Minibinder mutations against an Hpt domain-containing protein

The target is an Hpt domain-containing protein from Pararhodobacter zhoushanensis.

Target sequence: MIDWEHVNQLRTDVGDGFDDIVEVFLQEVSDRLARVDVDADLQTLAADLHFLKGAALNLGFQDFAERCARGEDSAMAGRRGEVTLSELIQSFEDTRAAFVSGLSRQAA

Starting binder: SERRRRLEARARKIVRIIRKIVDEFVAGIDNPEVRRAFRELFEDIKERILAAGDPDALLELLYEFLREFRRLKREFGGEARRARRRRRRQ

Structure prediction before any mutation:
């Protein structure tokens, strides 16, 4: 679900900027996910999923990133019906909750 | 427009964040050539962020900053760490 080794490396890399960086990534994923339209042209859909994949990888959200990658591949192949927005949203929200909980246990 | 104002606000927020990261890191570095390399990375990314035309470009530049920041830390990592230790031991 979450690559905590990557998360810890990010924290080491950016120091006190970690919370700010995480907040930027979380907000950008949330904003983009809120506007994904599975009925948009396939190029637009694939680009949105590509963006979400990249942001997810930077957060260490491995499972969500894999779901975005599969959706991107499906959109590029013309198979928009394989992209299930509700599953992507649920995956993100579940992962975000686990991430915030995991950070709180580590920082406390 | 409101869209452009939001983009500019996001850009300025990101610039503030990366400035803080770079400034905190270089404060511990004694070698002026190493400090200059990190500040040049910041200035380059800042100019490109402030010129970005959309939110995707902003986030891609943040990704690039994080990647290049790590690369420079690896390139100068032993030197940066040794300089930081010498400064702390004074």
């Amino acid at each position: 679900m979450i690559d905590w080794e990557h998360v810890n490396q990010l924290r080491t890399d950016v120091g006190d900027g970690f919370d700010d960086i995480v907040e930027v990534f979380l907000q950008e994923v949330s904003d983009r996910l809120a506007r994904v339209d599975v009925d948009a042209d396939l190029q637009t859909l694939a680009a949105d999923l590509h963006f979400l994949k990249g942001a997810a990888l930077n957060l260490g959200f491995q499972d969500f990133a894999e779901r975005c990658a599969r959706g991107e591949d499906s959109a590029m192949a013309g198979r928009r019906g394989e992209v299930t927005l509700s599953e992507l949203i649920q995956s993100f929200e579940d992962t975000r909750a686990a991430f915030v909980s995991g950070l709180s246990r580590q920082a406390a | 427009s409101e869209r452009r104002r939001r983009l500019e606000a996001r850009a300025r927020k990101i610039v503030r964040i990366i400035r803080k990261i770079v400034d905190e890191f270089v404060a511990g570095i004694d070698n002026p050539e190493v400090r200059r390399a990190f500040r040049e990375l910041f200035e380059d990314i800042k100019e490109r962020i402030l010129a970005a035309g959309d939110p995707d470009a902003l986030l891609e530049l943040l990704y690039e900053f994080l990647r290049e920041f790590r690369r420079l830390k690896r390139e100068f990592g032993g030197e940066a760490r040794r300089a930081r230790r010498r400064r702390r031991r004074q």

All structures and binding changes described here are computational predictions, not experimental observations.

1. Lys20Arg + Ile21His + Asp56Lys scored far below the starting binder, which stayed the parent sequence. The mutant could not be placed reliably on the target. In the parent, helix 1 residue Ile21 lay against target Val14, Gly17 and Ile21, while Lys20 and helix 3 residue Asp56 formed salt bridges with target Asp20 and Arg32, respectively. A polar ring in the hydrophobic patch or a positive charge facing Arg32 could each have been costly.

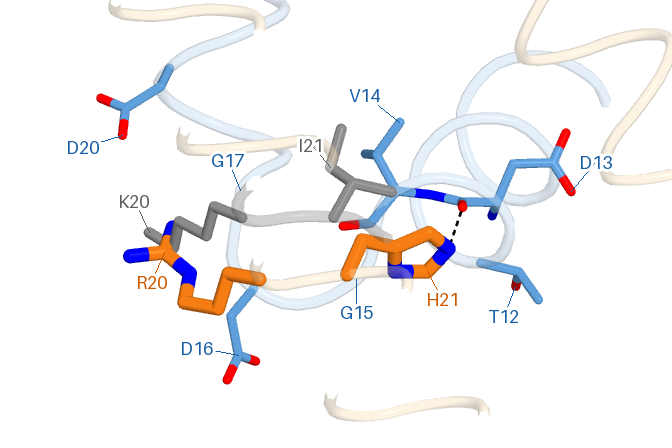
Binder Ile21His and Lys20Arg near target Val14, Gly17 and Asp20, with old side chains gray, new ones orange and target residues blue. In every panel, a dashed line is a polar contact in that particular model; the text counts only contacts that most of the models share.

2. Ile17Lys + Leu59Glu + Lys73Arg made predicted binding much weaker, leaving no dependable pose. Binder Ile17 (helix 1) had rested on target Asp20 and Ile21, and Leu59 (helix 3) on target Phe25, Glu28 and Phe51. Both became charged, and a glutamate beside aromatic rings and another acid seemed an especially poor match.

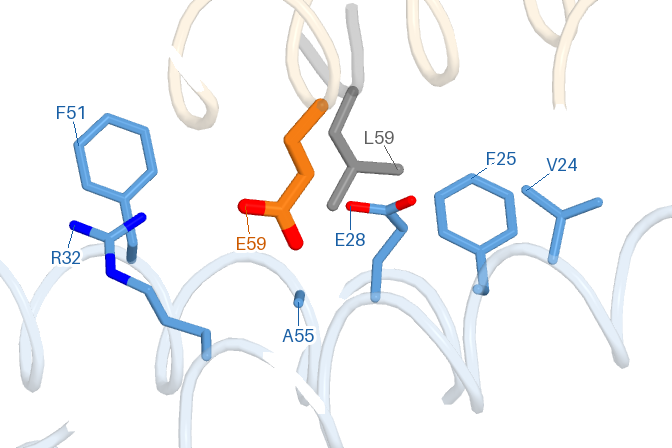
Binder Leu59Glu with target Phe25, Glu28 and Phe51.

3. Ile21Tyr + Asp56Phe + Lys73Tyr was predicted to be very harmful, and its placement was uncertain. Tyrosine may have been too bulky where binder Ile21 met target Gly17. Phenylalanine also removed the acid that had paired with target Arg32, so the cause could not be narrowed down.

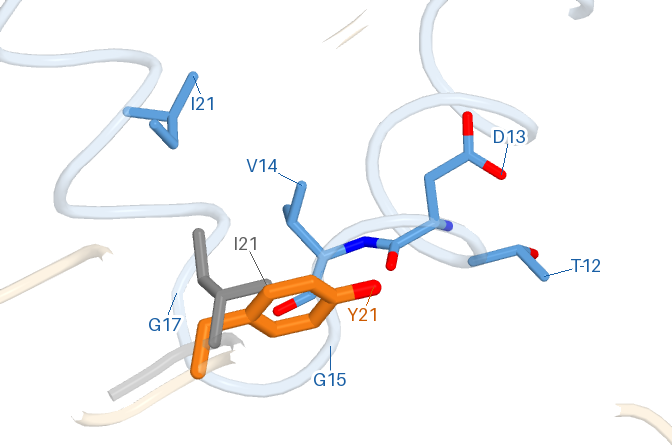
Binder Ile21Tyr laid onto the parent's pose, near target Val14, Gly17 and Ile21.

4. Asp56Gln + Leu62Tyr + Lys73Arg was expected to be a much weaker binder, with no convincing docked arrangement. Binder Leu62, on helix 3, had nestled against target Ile21 and Phe25, where a larger ring bearing a hydroxyl may not have fitted. Glutamine also gave up the negative charge opposite target Arg32.

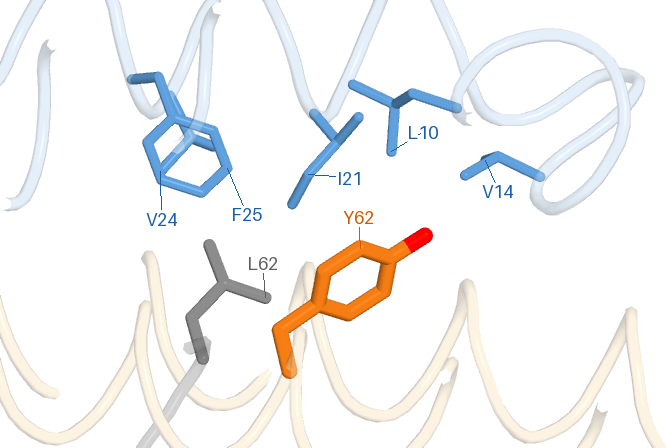
Binder Leu62Tyr with target Ile21 and Phe25.

5. Leu59Met + Lys73Arg scored above the parent sequence and replaced it. Met59 kept leucine's contacts with target Phe25, Glu28 and Phe51 and also reached Val24, which binder Ile14 now touched too. On helix 3, Lys73 had hydrogen-bonded to the backbone of target Asp13, whereas Arg73 lay against that residue and formed a salt bridge. Either mutation could have helped. The result also suggested that Lys73Arg was not the main problem in mutants 2 and 4.

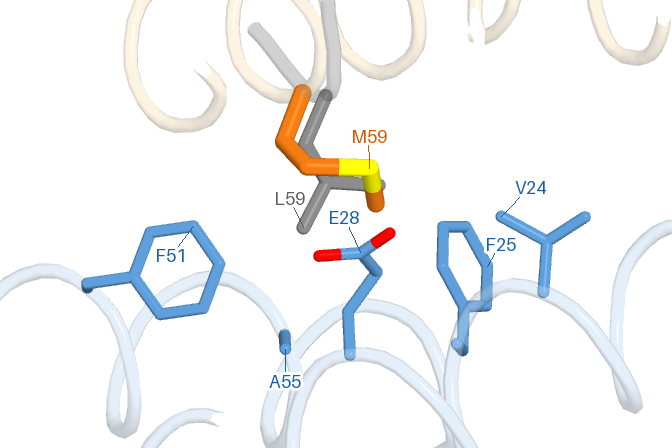
Binder Leu59Met with target Val24, Phe25, Glu28 and Phe51.

6. With Lys20Met + Phe69Trp, the modelled interaction got much weaker. Binder Lys20, which leaned on target Asp16 in this parent, became a methionine that only grazed Asp16, Gly17 and Asp20. On helix 3, Trp69 kept phenylalanine's contact with target Asp13 and added a hydrogen bond to its backbone. Losing a positive charge beside an acidic patch may have mattered, although the contacts hardly explained so large a drop.

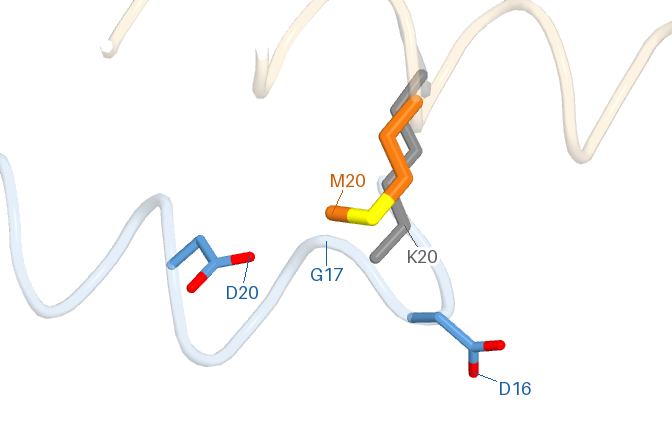
Binder Lys20Met with target Asp16, Gly17 and Asp20.

7. Lys13Arg + Pro55Val + Arg70His gave stronger predicted binding, and all three were carried into the new parent sequence. On helix 1, Arg13 turned a glancing contact with target Glu23 into a salt bridge. On helix 3, Val55 settled against target Phe51, which proline had only brushed. His70 traded arginine's salt bridge with target Asp13 for a hydrogen bond and also touched Gln9. Binder Lys20 lost its contact with target Asp16, but the gains together apparently outweighed the losses.

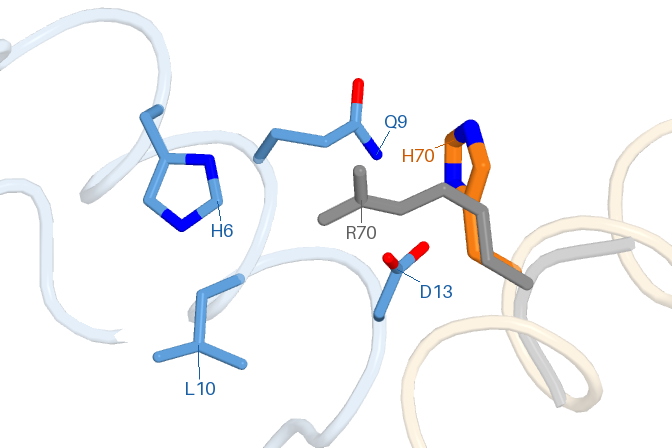
Binder Arg70His with target Gln9 and Asp13.

8. Asp56Glu + Glu60Asp was predicted to be harmless but no improvement, so it was not kept. Binder Glu56 preserved both the salt bridge with target Arg32 and the contact with Phe51, suggesting that either acid suited this site. Further along helix 3, Asp60 lost only a marginal contact with target His50.

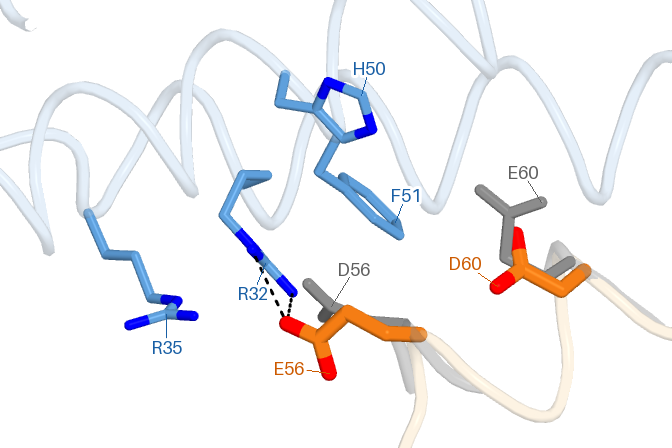
Binder Asp56Glu and Glu60Asp with target Arg32, His50 and Phe51.

9. Arg13Val + Ile21Met + His70Tyr scored far below the parent. Binder Val13 could not bridge to target Glu23, Met21 kept target Val14 but lost Gly17 and Ile21, and Tyr70 touched target Asp13 without the hydrogen bond or the Gln9 contact. Binder Arg73 gained hydrogen bonds to the target backbone at Thr12 and Asp13, which apparently could not offset losses on both helices.

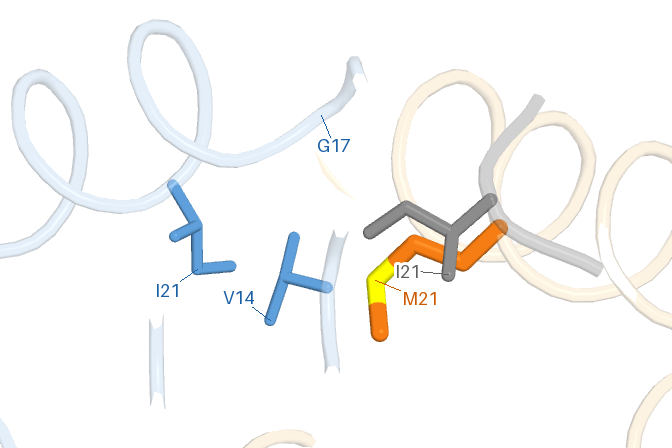
Binder Ile21Met with target Val14, Gly17 and Ile21.

10. Arg10Lys + Glu24Gln + Arg71Gln left predicted binding about the same, and the parent stayed. On helix 1, Lys10 kept arginine's salt bridge with target Glu28 but lost the one with Asp31. Gln24 rested on target Asp16, removing a close pairing of like charges. Binder position 71 made no lasting target contact either way. The changes may have been minor or may have cancelled out.

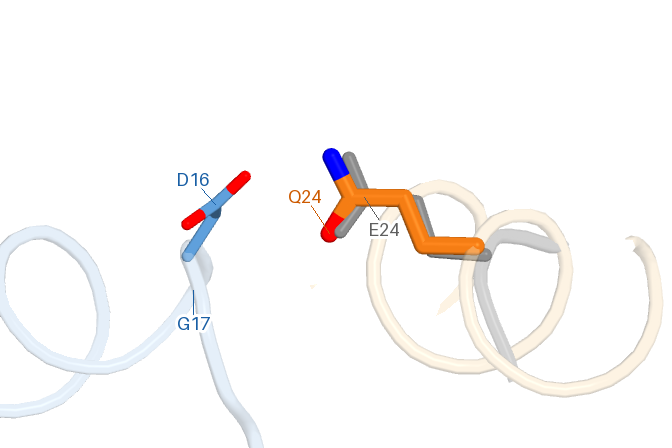
Binder Glu24Gln with target Asp16 and Gly17.

11. Ile17Glu + Val55Arg + His70Asn was expected to be a far weaker binder and had no reliable pose. Glu17 put an acid where isoleucine had covered target Asp20 and Ile21, and Arg55 put a charge where valine had met target Phe51. Asn70 also removed the ring that had touched target Gln9 and Asp13. Together with mutant 2, this hinted that binder position 17 disfavored either charge.

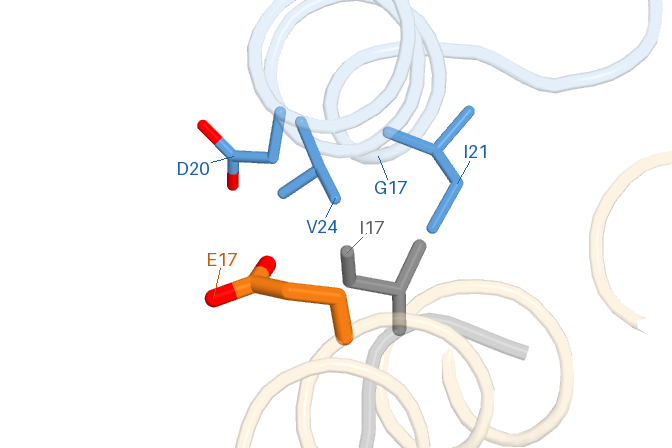
Binder Ile17Glu with target Asp20 and Ile21.

12. Glu24Gln + Phe25Tyr scored about level with the parent and was not adopted. Binder Gln24 again lay against target Asp16, while neighboring position 25 made no consistent target contact with either ring. The apparent repulsion between Glu24 and target Asp16 therefore probably cost little.

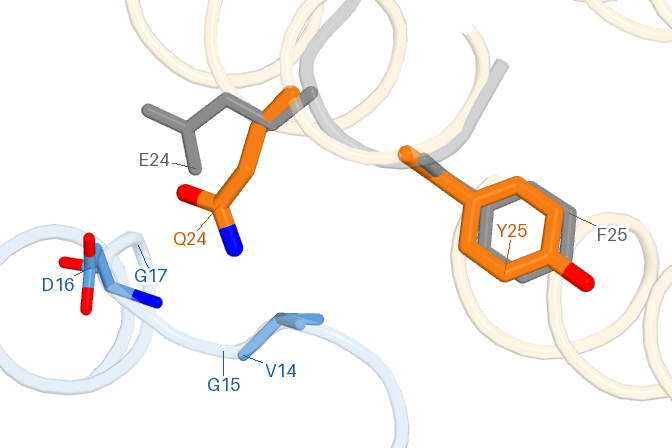
Binder Glu24Gln and Phe25Tyr near target Val14, Asp16 and Gly17.

13. Ile21Met + Glu24Lys weakened the modelled interaction. Binder Lys24 replaced the like-charge pairing with a salt bridge to target Asp16, but Met21 again held only target Val14, losing Gly17 and Ile21. Since position 24 had tolerated glutamine, the loss of isoleucine's compact, branched fit was the likelier cause, though neither mutation was tested alone.

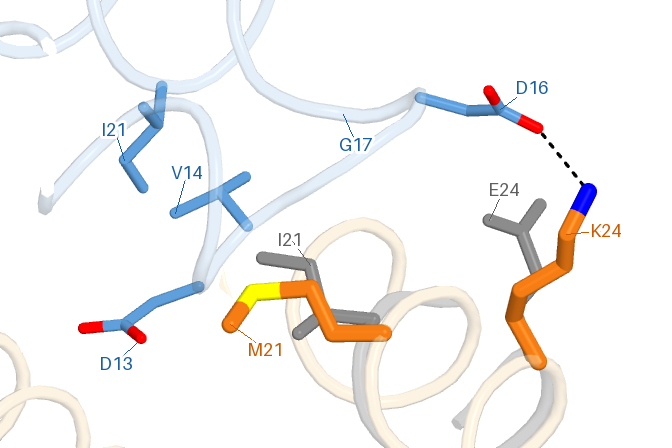
Binder Ile21Met and Glu24Lys with target Val14, Asp16, Gly17 and Ile21.

14. Arg13Asp + Leu66Phe + Phe69Val was predicted to be harmful. Binder Asp13 lost arginine's salt bridge with target Glu23. On helix 3, Phe66 added target Val14 and Ile21 to leucine's contacts with Leu10 and Phe25, and Val69 still touched target Asp13. The charge reversal may have outweighed the extra packing, or the larger ring may have crowded the site.

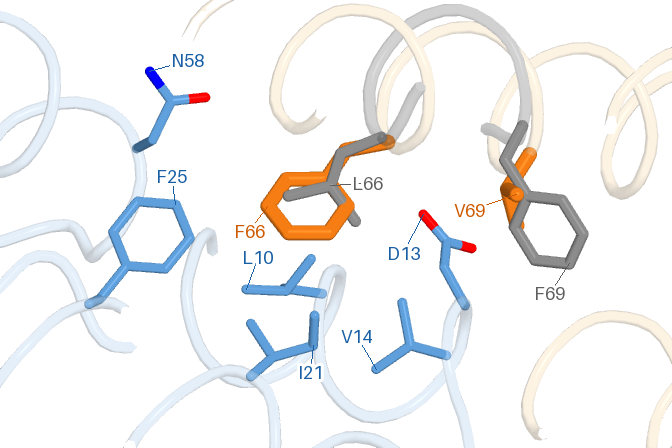
Binder Leu66Phe and Phe69Val with target Leu10, Asp13, Val14, Ile21 and Phe25.

15. Arg10Lys + Ile14Arg made little difference to predicted binding, so the parent was retained. Binder Lys10 again bridged to target Glu28 but not Asp31. One helical turn away, Arg14 exchanged isoleucine's contact with target Val24 for its own salt bridge to Glu28, plausibly an even trade.

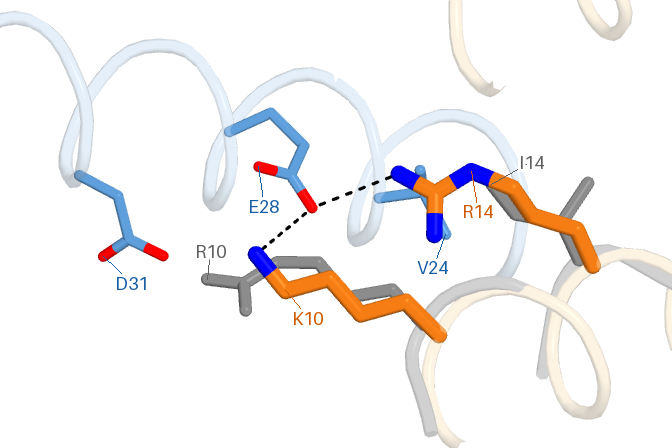
Binder Arg10Lys and Ile14Arg with target Val24, Glu28 and Asp31.

16. Arg13Tyr + Ile21Phe + Arg73Ser scored far below the parent, with no trustworthy pose. It removed the arginines that had paired with target Glu23 and Asp13, and put a bulky ring where isoleucine had fitted against target Val14, Gly17 and Ile21. Any of these could have contributed.

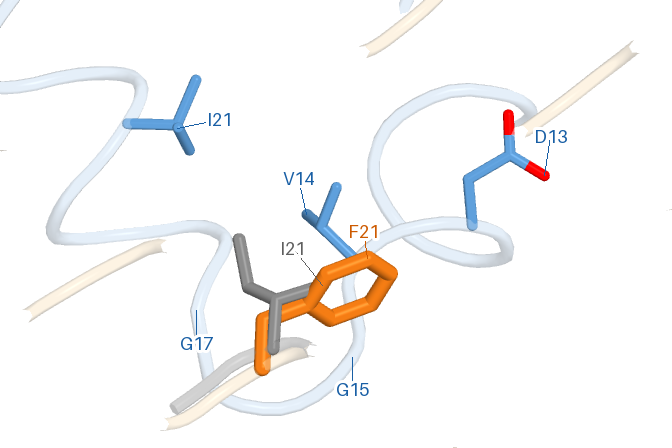
Binder Ile21Phe laid onto the parent's pose, near target Val14, Gly17 and Ile21.

The best design was mutant 7, carrying Lys13Arg + Pro55Val + Leu59Met + Arg70His + Lys73Arg. Its modelled interface was confident, and its predicted binding was much stronger than the starting binder's.

Final binder: SERRRRLEARARRIVRIIRKIVDEFVAGIDNPEVRRAFRELFEDIKERILAAGDVDALMELLYEFLREFHRLRREFGGEARRARRRRRRQ

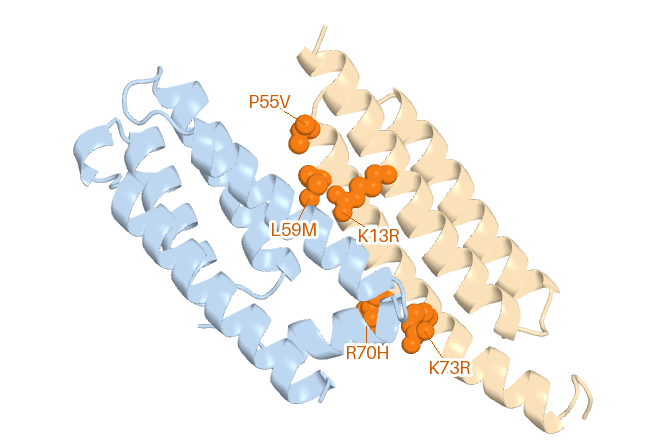
The final complex, with the target pale blue, the binder pale orange and side chains that differ from the start as orange spheres.

Overall, the predictions favored a well-fitted hydrophobic center on binder helices 1 and 3. Ile17 and Ile21 covered the area around target Val14, Gly17 and Ile21, while Val55, Met59, Leu62 and Leu66 lined the surface from target Phe51 through Phe25 to Leu10. Binder Tyr63, never mutated, also met target Phe25 and hydrogen-bonded to the backbone of Ala55.

Around that center, the predictions favored complementary polar side chains: basic residues at binder positions 10, 13, 20 and 73 facing target Glu28, Glu23, Asp20 and Asp13, an acid at 56 facing target Arg32, and histidine at 70 beside target Gln9 and Asp13. Binder positions 14, 24, 25, 60 and 71 tolerated some change. The changes to avoid appeared to be replacing Ile21, putting charges at 17, 55 or 59, putting tyrosine at 62, and removing the charge at 13, 20 or 56, although each was tested only alongside other mutations.